How can a small protein grip a site that mixes exposed aromatic and aliphatic side chains with charged groups and backbone that needs hydrogen bonds? It must cover the greasy parts without stranding the polar ones. The target is bacterial lactoylglutathione lyase, and the binder is an 85-residue minibinder. All structures and effects described here come from computation rather than experiment.

Target: MRLHHIGKVVSNLEEAVEYYKSTFGFSKLDEPVIDPIQKVEVCFVEMGLGRDLTIELIKPVSEDSPVSKFLSQGGGLHHLCFEVDDIHEAIKTLRAKGSLIFGEPVPGKGHKDQLTVWLYTSEKELVELVEKEKK

Starting binder: MKDIEDMSIDELKERIMDLLDYIEENGVDTKELRKELKKLLDQLVDKRFGDDPDEGGPLQFFIESMFYNPKYFNLDSIREFVKVV

Modelled complex:
Amino acid sequence: MRLHHIGKVVSNLEEAVEYYKSTFGFSKLDEPVIDPIQKVEVCFVEMGLGRDLTIELIKPVSEDSPVSKFLSQGGGLHHLCFEVDDIHEAIKTLRAKGSLIFGEPVPGKGHKDQLTVWLYTSEKELVELVEKEKK
Amino acid sequence: MKDIEDMSIDELKERIMDLLDYIEENGVDTKELRKELKKLLDQLVDKRFGDDPDEGGPLQFFIESMFYNPKYFNLDSIREFVKVV
């Protein structure tokens, strides 16, 4: 299990990208991608050419996005995402440790269609898992 | 029937579990039943965490995600959610 990214909810993607670039020297990884299911637009910025830290910047695309209420309360750091080798084995382990798993793994549009799943830990933390890309 | 806003946390949990049982036992999954289920879940979170919206945020994210994406909607996950709240 490896840290994949930190998710951050922001009101303006372009301004947030510029903030990380100018303040910390991060680089924009790719163009923003719309996830129509989560009703968000996401853009990744990375430190150390993607070897150290990646931030997923997240903006709601409508008032009924799952992150709109969070944004109205100030936004900011939203979730950790961990990369796992086998998402089904990770789910089995984490469920046994008291995590609530959000349905079944699905391909993530912002993750090159790699399988993703949300979970809520026994310490009330929102976490995302992403299955490692198979070569 | 008691107004949803007047239900206690235990009453809301019982009503949600009864509705989940009805959907599963009858193989009936209608737009109206999903709308009622969402209303009950929203009220459960609001009543449990209305004084602490920061703890309710991840749970509200669960509800919105579950009902917007047919692939996320899962009766067993909702049963486990009710136990956590």

In the starting model, the binder's third helix lays F61 and F62 across a hydrophobic patch that includes target F102, W118 and L126. The following loop and fourth helix reach the neighbouring strand and loops. Every edit is to the binder.

## A shorter acid

What does E64D do in the third helix? It is predicted to strengthen binding, and becomes the current lead. Either acid rests against target P66, but binder Y68 and N69 gain hydrogen bonds to target K39 and I37. The benefit may therefore be indirect.

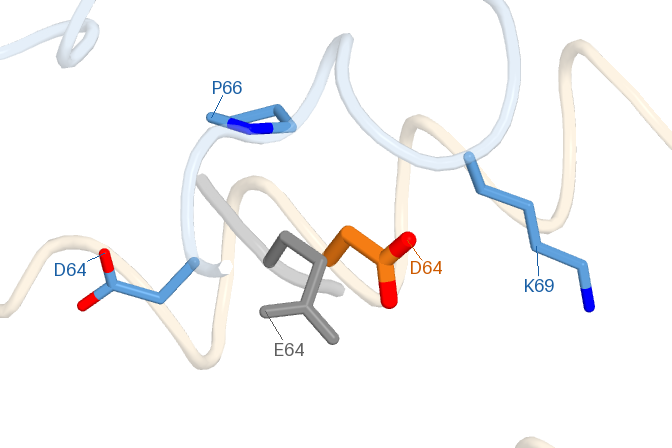
E64D near target D64, P66 and K69, with the old side chain gray, the new one orange and target residues blue. In every panel, a dashed line is a polar contact in that particular model; the description keeps to bonds found in a majority of the models.

## Ring to guanidinium

Is there room for Y72R in the loop? The edit is predicted to be very harmful. The tyrosine touches target I37, V106 and W118 and hydrogen-bonds to Q38. With arginine, no reliable bound arrangement emerges, perhaps because those contacts go unreplaced.

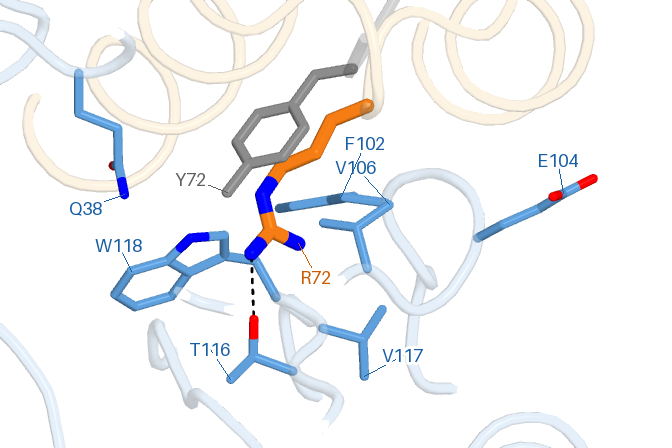
Y72R beside target Q38, V106, T116 and W118.

## Around the helix end

What about S65T, Y68N and Y72R together? The combination is predicted to strengthen binding, and all three edits carry forward. Binder T65 and N68 hydrogen-bond to target Q38, while R72 bonds to target T116 and pairs backbone to backbone with E104. Plausibly, the neighbours take over the tyrosine's role at Q38, letting arginine settle elsewhere.

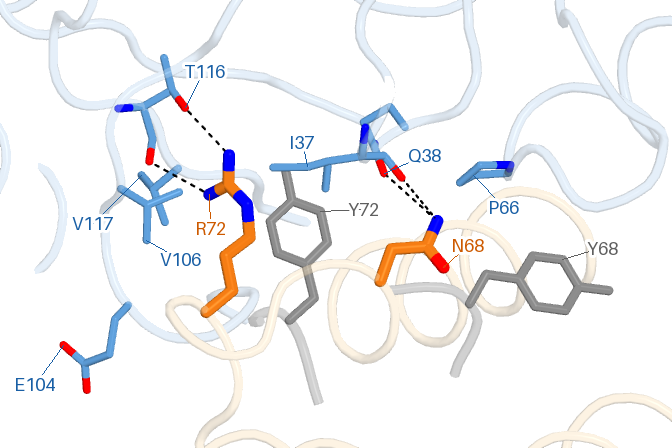
Y72R and Y68N near target I37, Q38, E104 and T116.

## Proline in a helix

How does T65P fare? Predicted binding weakens sharply, and the complex cannot be modelled with confidence. Proline lacks the hydroxyl that threonine offers target Q38, and its missing backbone NH may disturb the helix.

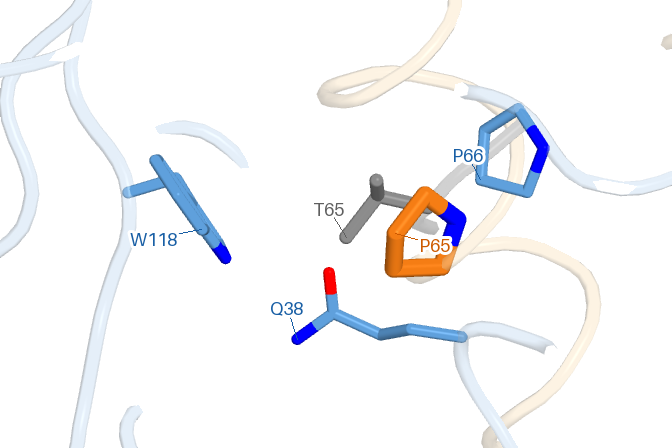
T65P near target Q38, P66 and W118.

## Redistributing charge

What follows from E55Q, R72E and E80Q? Together they are predicted to be very harmful, leaving no trustworthy placement. They remove the binder's salt bridges to target K124 and R95, along with the arginine that bonds to T116. This variant cannot apportion the blame.

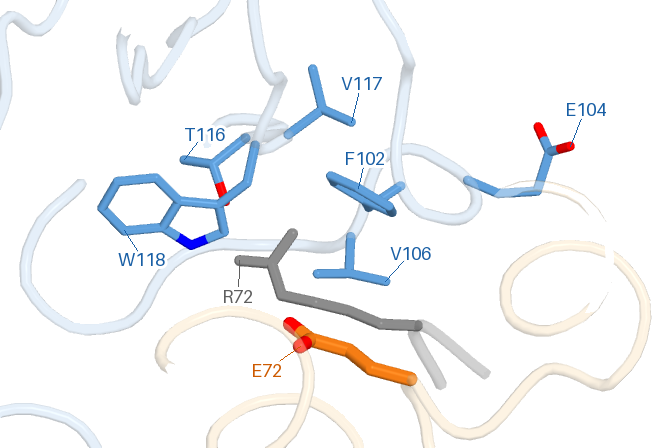
R72E near target E104, V106 and T116.

## Branched side chains

Do T65V, K71T and N74V suit this surface? The set is predicted to weaken binding. Binder V65 still reaches target Q38, through its backbone, and position 71 remains peripheral. V74 cannot make asparagine's hydrogen bond to target E104, and backbone bonds to target I37, I101 and E104 also vanish. Those polar losses may outweigh the added contacts.

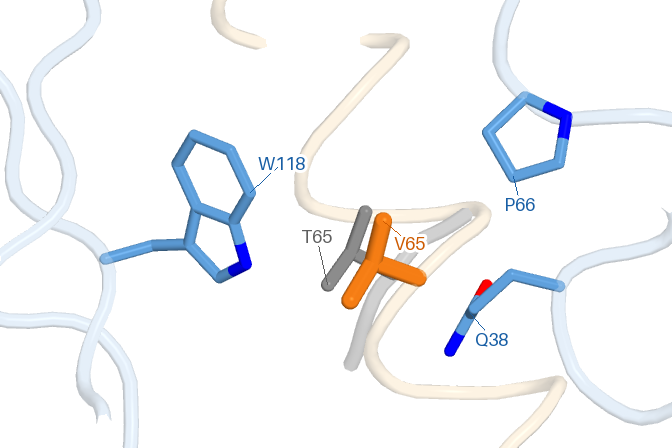
T65V beside target Q38, P66 and W118.

## Early in the third helix

What happens with E55Q and P58I? The pair is predicted to be helpful and joins the current lead. Binder Q55 trades a salt bridge with target K124 for hydrogen bonds to that residue's backbone and to Y120. I58 extends proline's contact with target Y120 to F70 and L126. Either edit could account for the gain, which comes despite lost bonds to target I37 and E104.

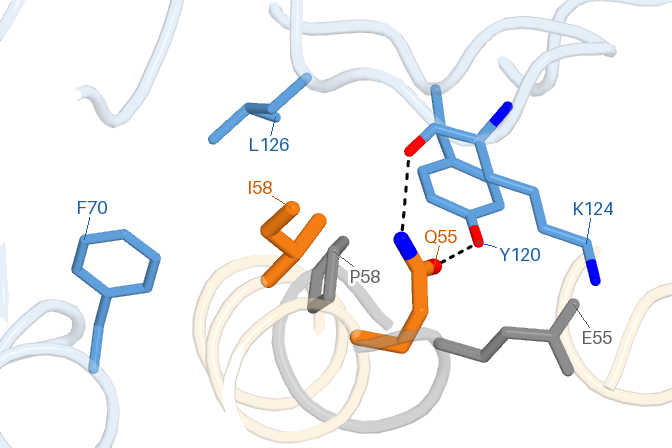
E55Q and P58I among target F70, Y120, K124 and L126.

## Two acidic positions

Where do D64E and E80A take the design? They are predicted to weaken binding. Binder position 64 still meets target P66, and position 80 only grazes L100 either way, though binder Q55 loses packing against target Y120. The contacts explain little, but the result agrees with the earlier preference for aspartate.

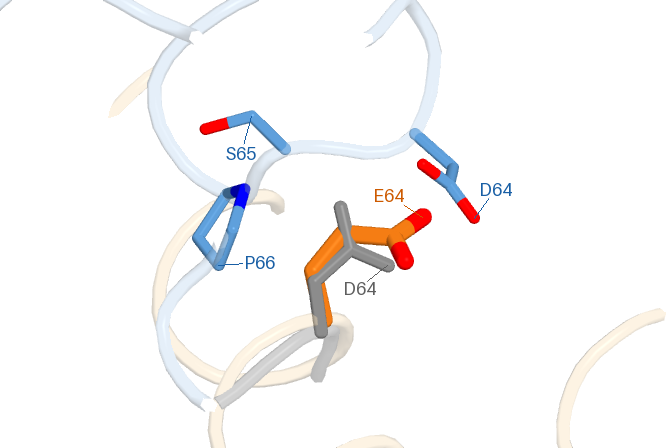
D64E near target D64, S65 and P66.

## Charge reversal

What does R72E do alone? It is predicted to weaken binding greatly. Glutamate keeps contact with target V106 but loses arginine's hydrogen bonds to T116. An acid may also be unwelcome near target E104.

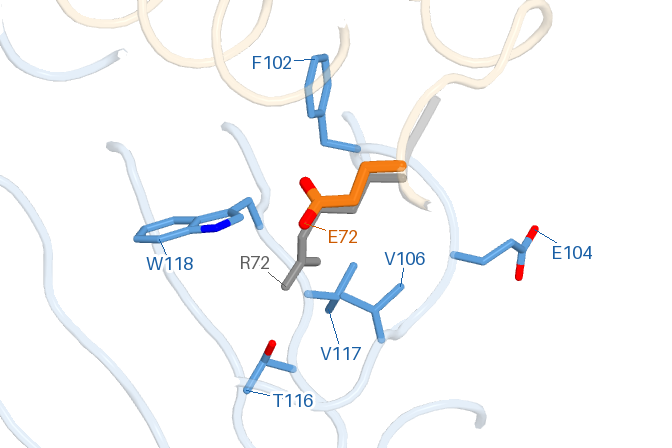
R72E alongside target E104, V106 and T116.

## Hydroxyl to carboxylate

Can the fourth helix take S77D? This edit is predicted to be harmful. Serine hydrogen-bonds to the backbone of target I101 and G103, whereas aspartate scarcely reaches them. A small hydroxyl can both donate and accept, which probably suits this backbone better than a charged acceptor.

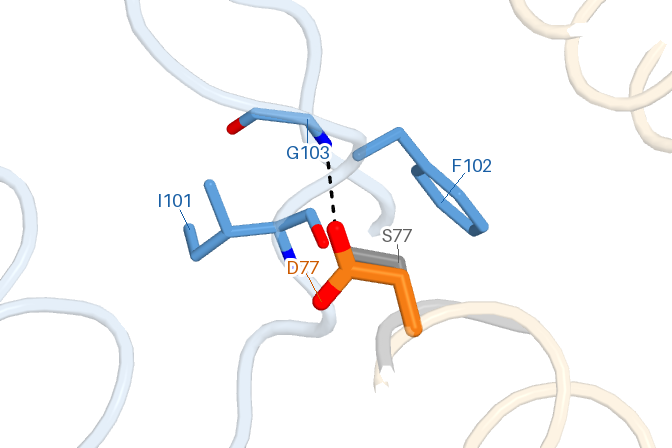
S77D beside target I101, F102 and G103.

## Aromatic to aliphatic

What does F62L do on the hydrophobic patch? It is predicted to strengthen binding and is kept. Phenylalanine touches target L100 and F102, while leucine reaches F102, W118, Y120 and L126. Binder R72 also regains its backbone bond to target E104. The smaller side chain seems to let the helix seat more closely.

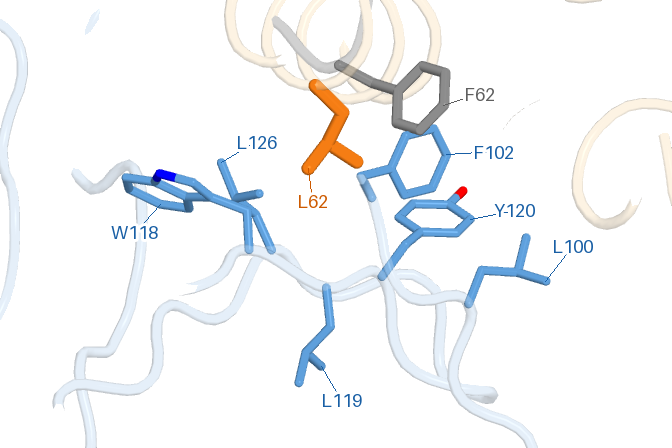
F62L among target L100, F102, W118, Y120 and L126.

## A longer amide

Does N74Q matter in the loop? It is predicted to be harmless, with no real gain, so asparagine stays. Glutamine leans on target E104, giving up the hydrogen bond to it and the contact with G103. That bond appears dispensable.

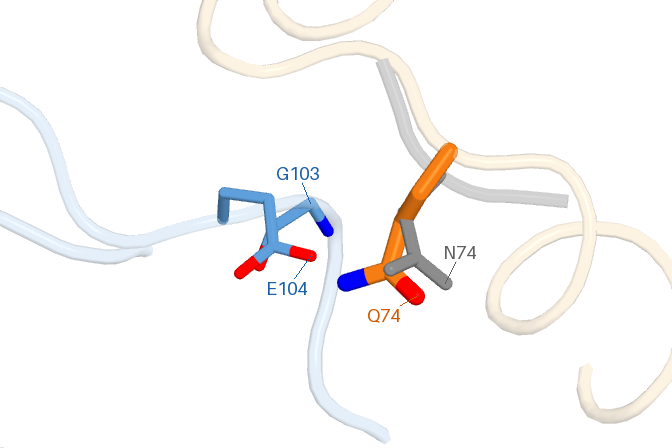
N74Q next to target G103 and E104.

## Polar to nonpolar

How do T65L, R72L and E80I perform? Predicted binding falls steeply. The new side chains find contacts with target W118, V106 and L100, respectively, but the hydrogen bonds to Q38, E104 and T116 and the salt bridge to R95 disappear. Nonpolar contact apparently cannot repay the combined loss.

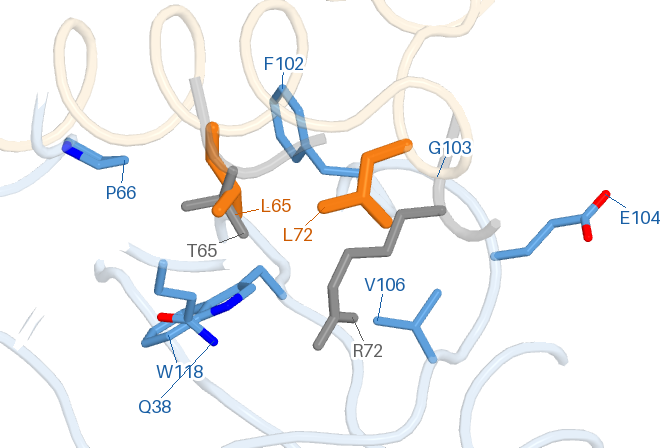
R72L and T65L near target Q38, E104, V106 and W118.

## Rings and a branch

What comes of Q55H, L59F and R72I? The trio is predicted to be very harmful. Binder H55 and F59 both stay against target Y120, although H55 loses the bond to the K124 backbone. I72 touches target V106 but forfeits the bonds to E104 and T116, making it a likely but unproven cause.

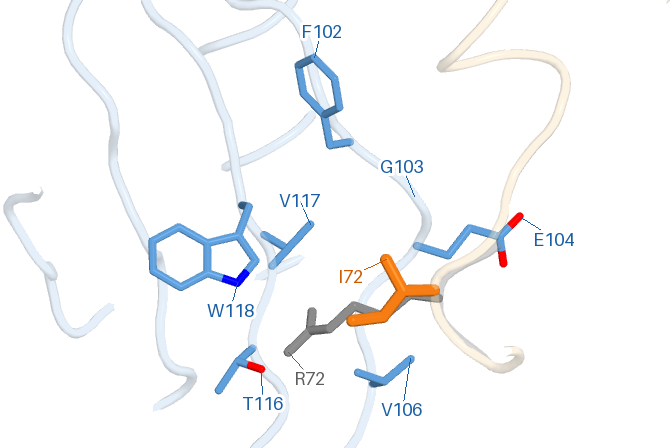
R72I near target E104, V106 and T116.

## Aliphatic to aromatic

What does L59F contribute by itself? Predicted binding is essentially unchanged, and leucine remains. The ring adds contact with target F102 while keeping Y120, but binder Q55 lets go of target K124. The previous variant's decline therefore probably involves its other edits.

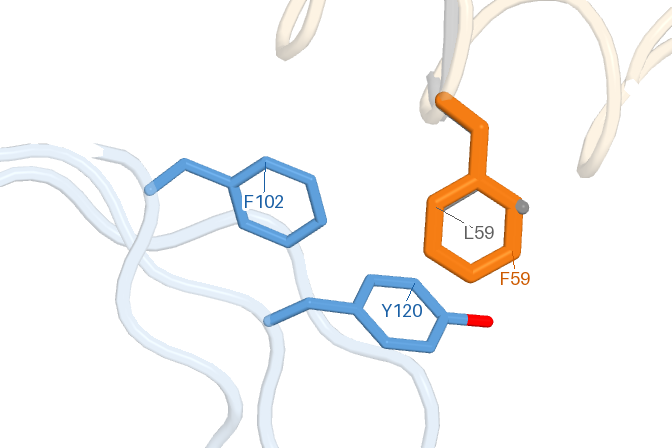
L59F beside target F102 and Y120.

## A shorter amide

Does Q60N alter the third helix's hold? Its predicted effect is negligible, so glutamine is retained. Asparagine only brushes target K69, and binder D46 loses its salt bridge to that lysine. These contacts seem to count for little.

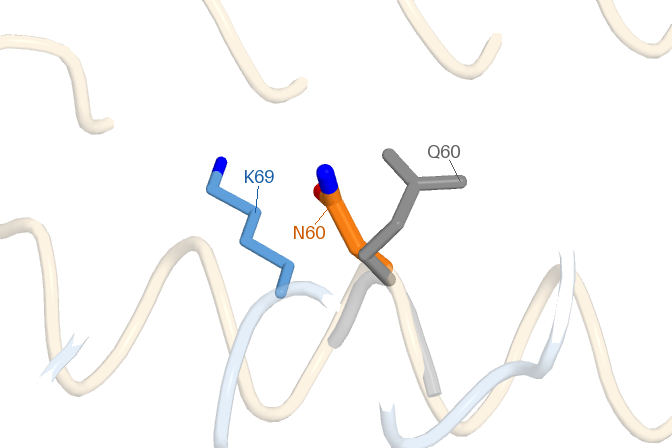
Q60N near target K69.

## What the target wants

The best design carries E55Q, P58I, F62L, E64D, S65T, Y68N and Y72R. It is predicted to bind far better than the starting design, with a confidently modelled interface.

Its sequence: MKDIEDMSIDELKERIMDLLDYIEENGVDTKELRKELKKLLDQLVDKRFGDDPDQGGILQFLIDTMFNNPKRFNLDSIREFVKVV

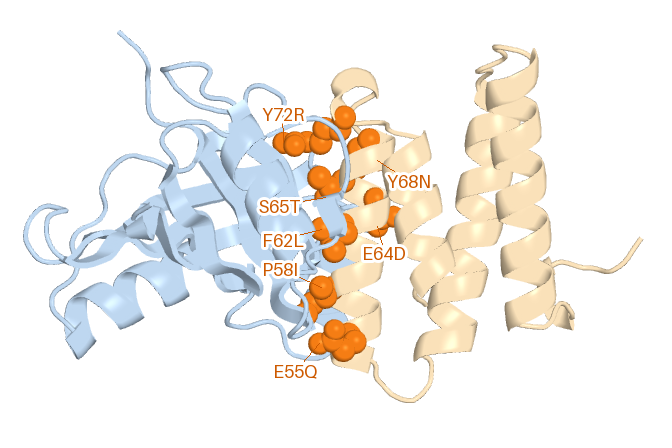
The final complex, with the target pale blue, the binder pale orange and side chains changed from the start as orange spheres.

The predictions favor a hydrophobic centre, with binder I58, L59, F61 and L62 covering target F102, W118, Y120 and L126. Fit seems to matter more than bulk: leucine is preferred to phenylalanine at binder position 62, while 59 accepts either.

Around that centre, they favor well-placed polar groups on the binder: Q55 for target Y120 and K124, T65 for Q38, R72 for T116 and E104, and a small hydroxyl at 77 for the I101 and G103 backbone. Arginine at 72 is favored only alongside the edits at 65 and 68. Aspartate is preferred at binder position 64, while 60 and 74 tolerate either amide.

The predictions argue against proline at binder position 65, acids at 72 or 77, and combinations that trade the polar rim for nonpolar side chains.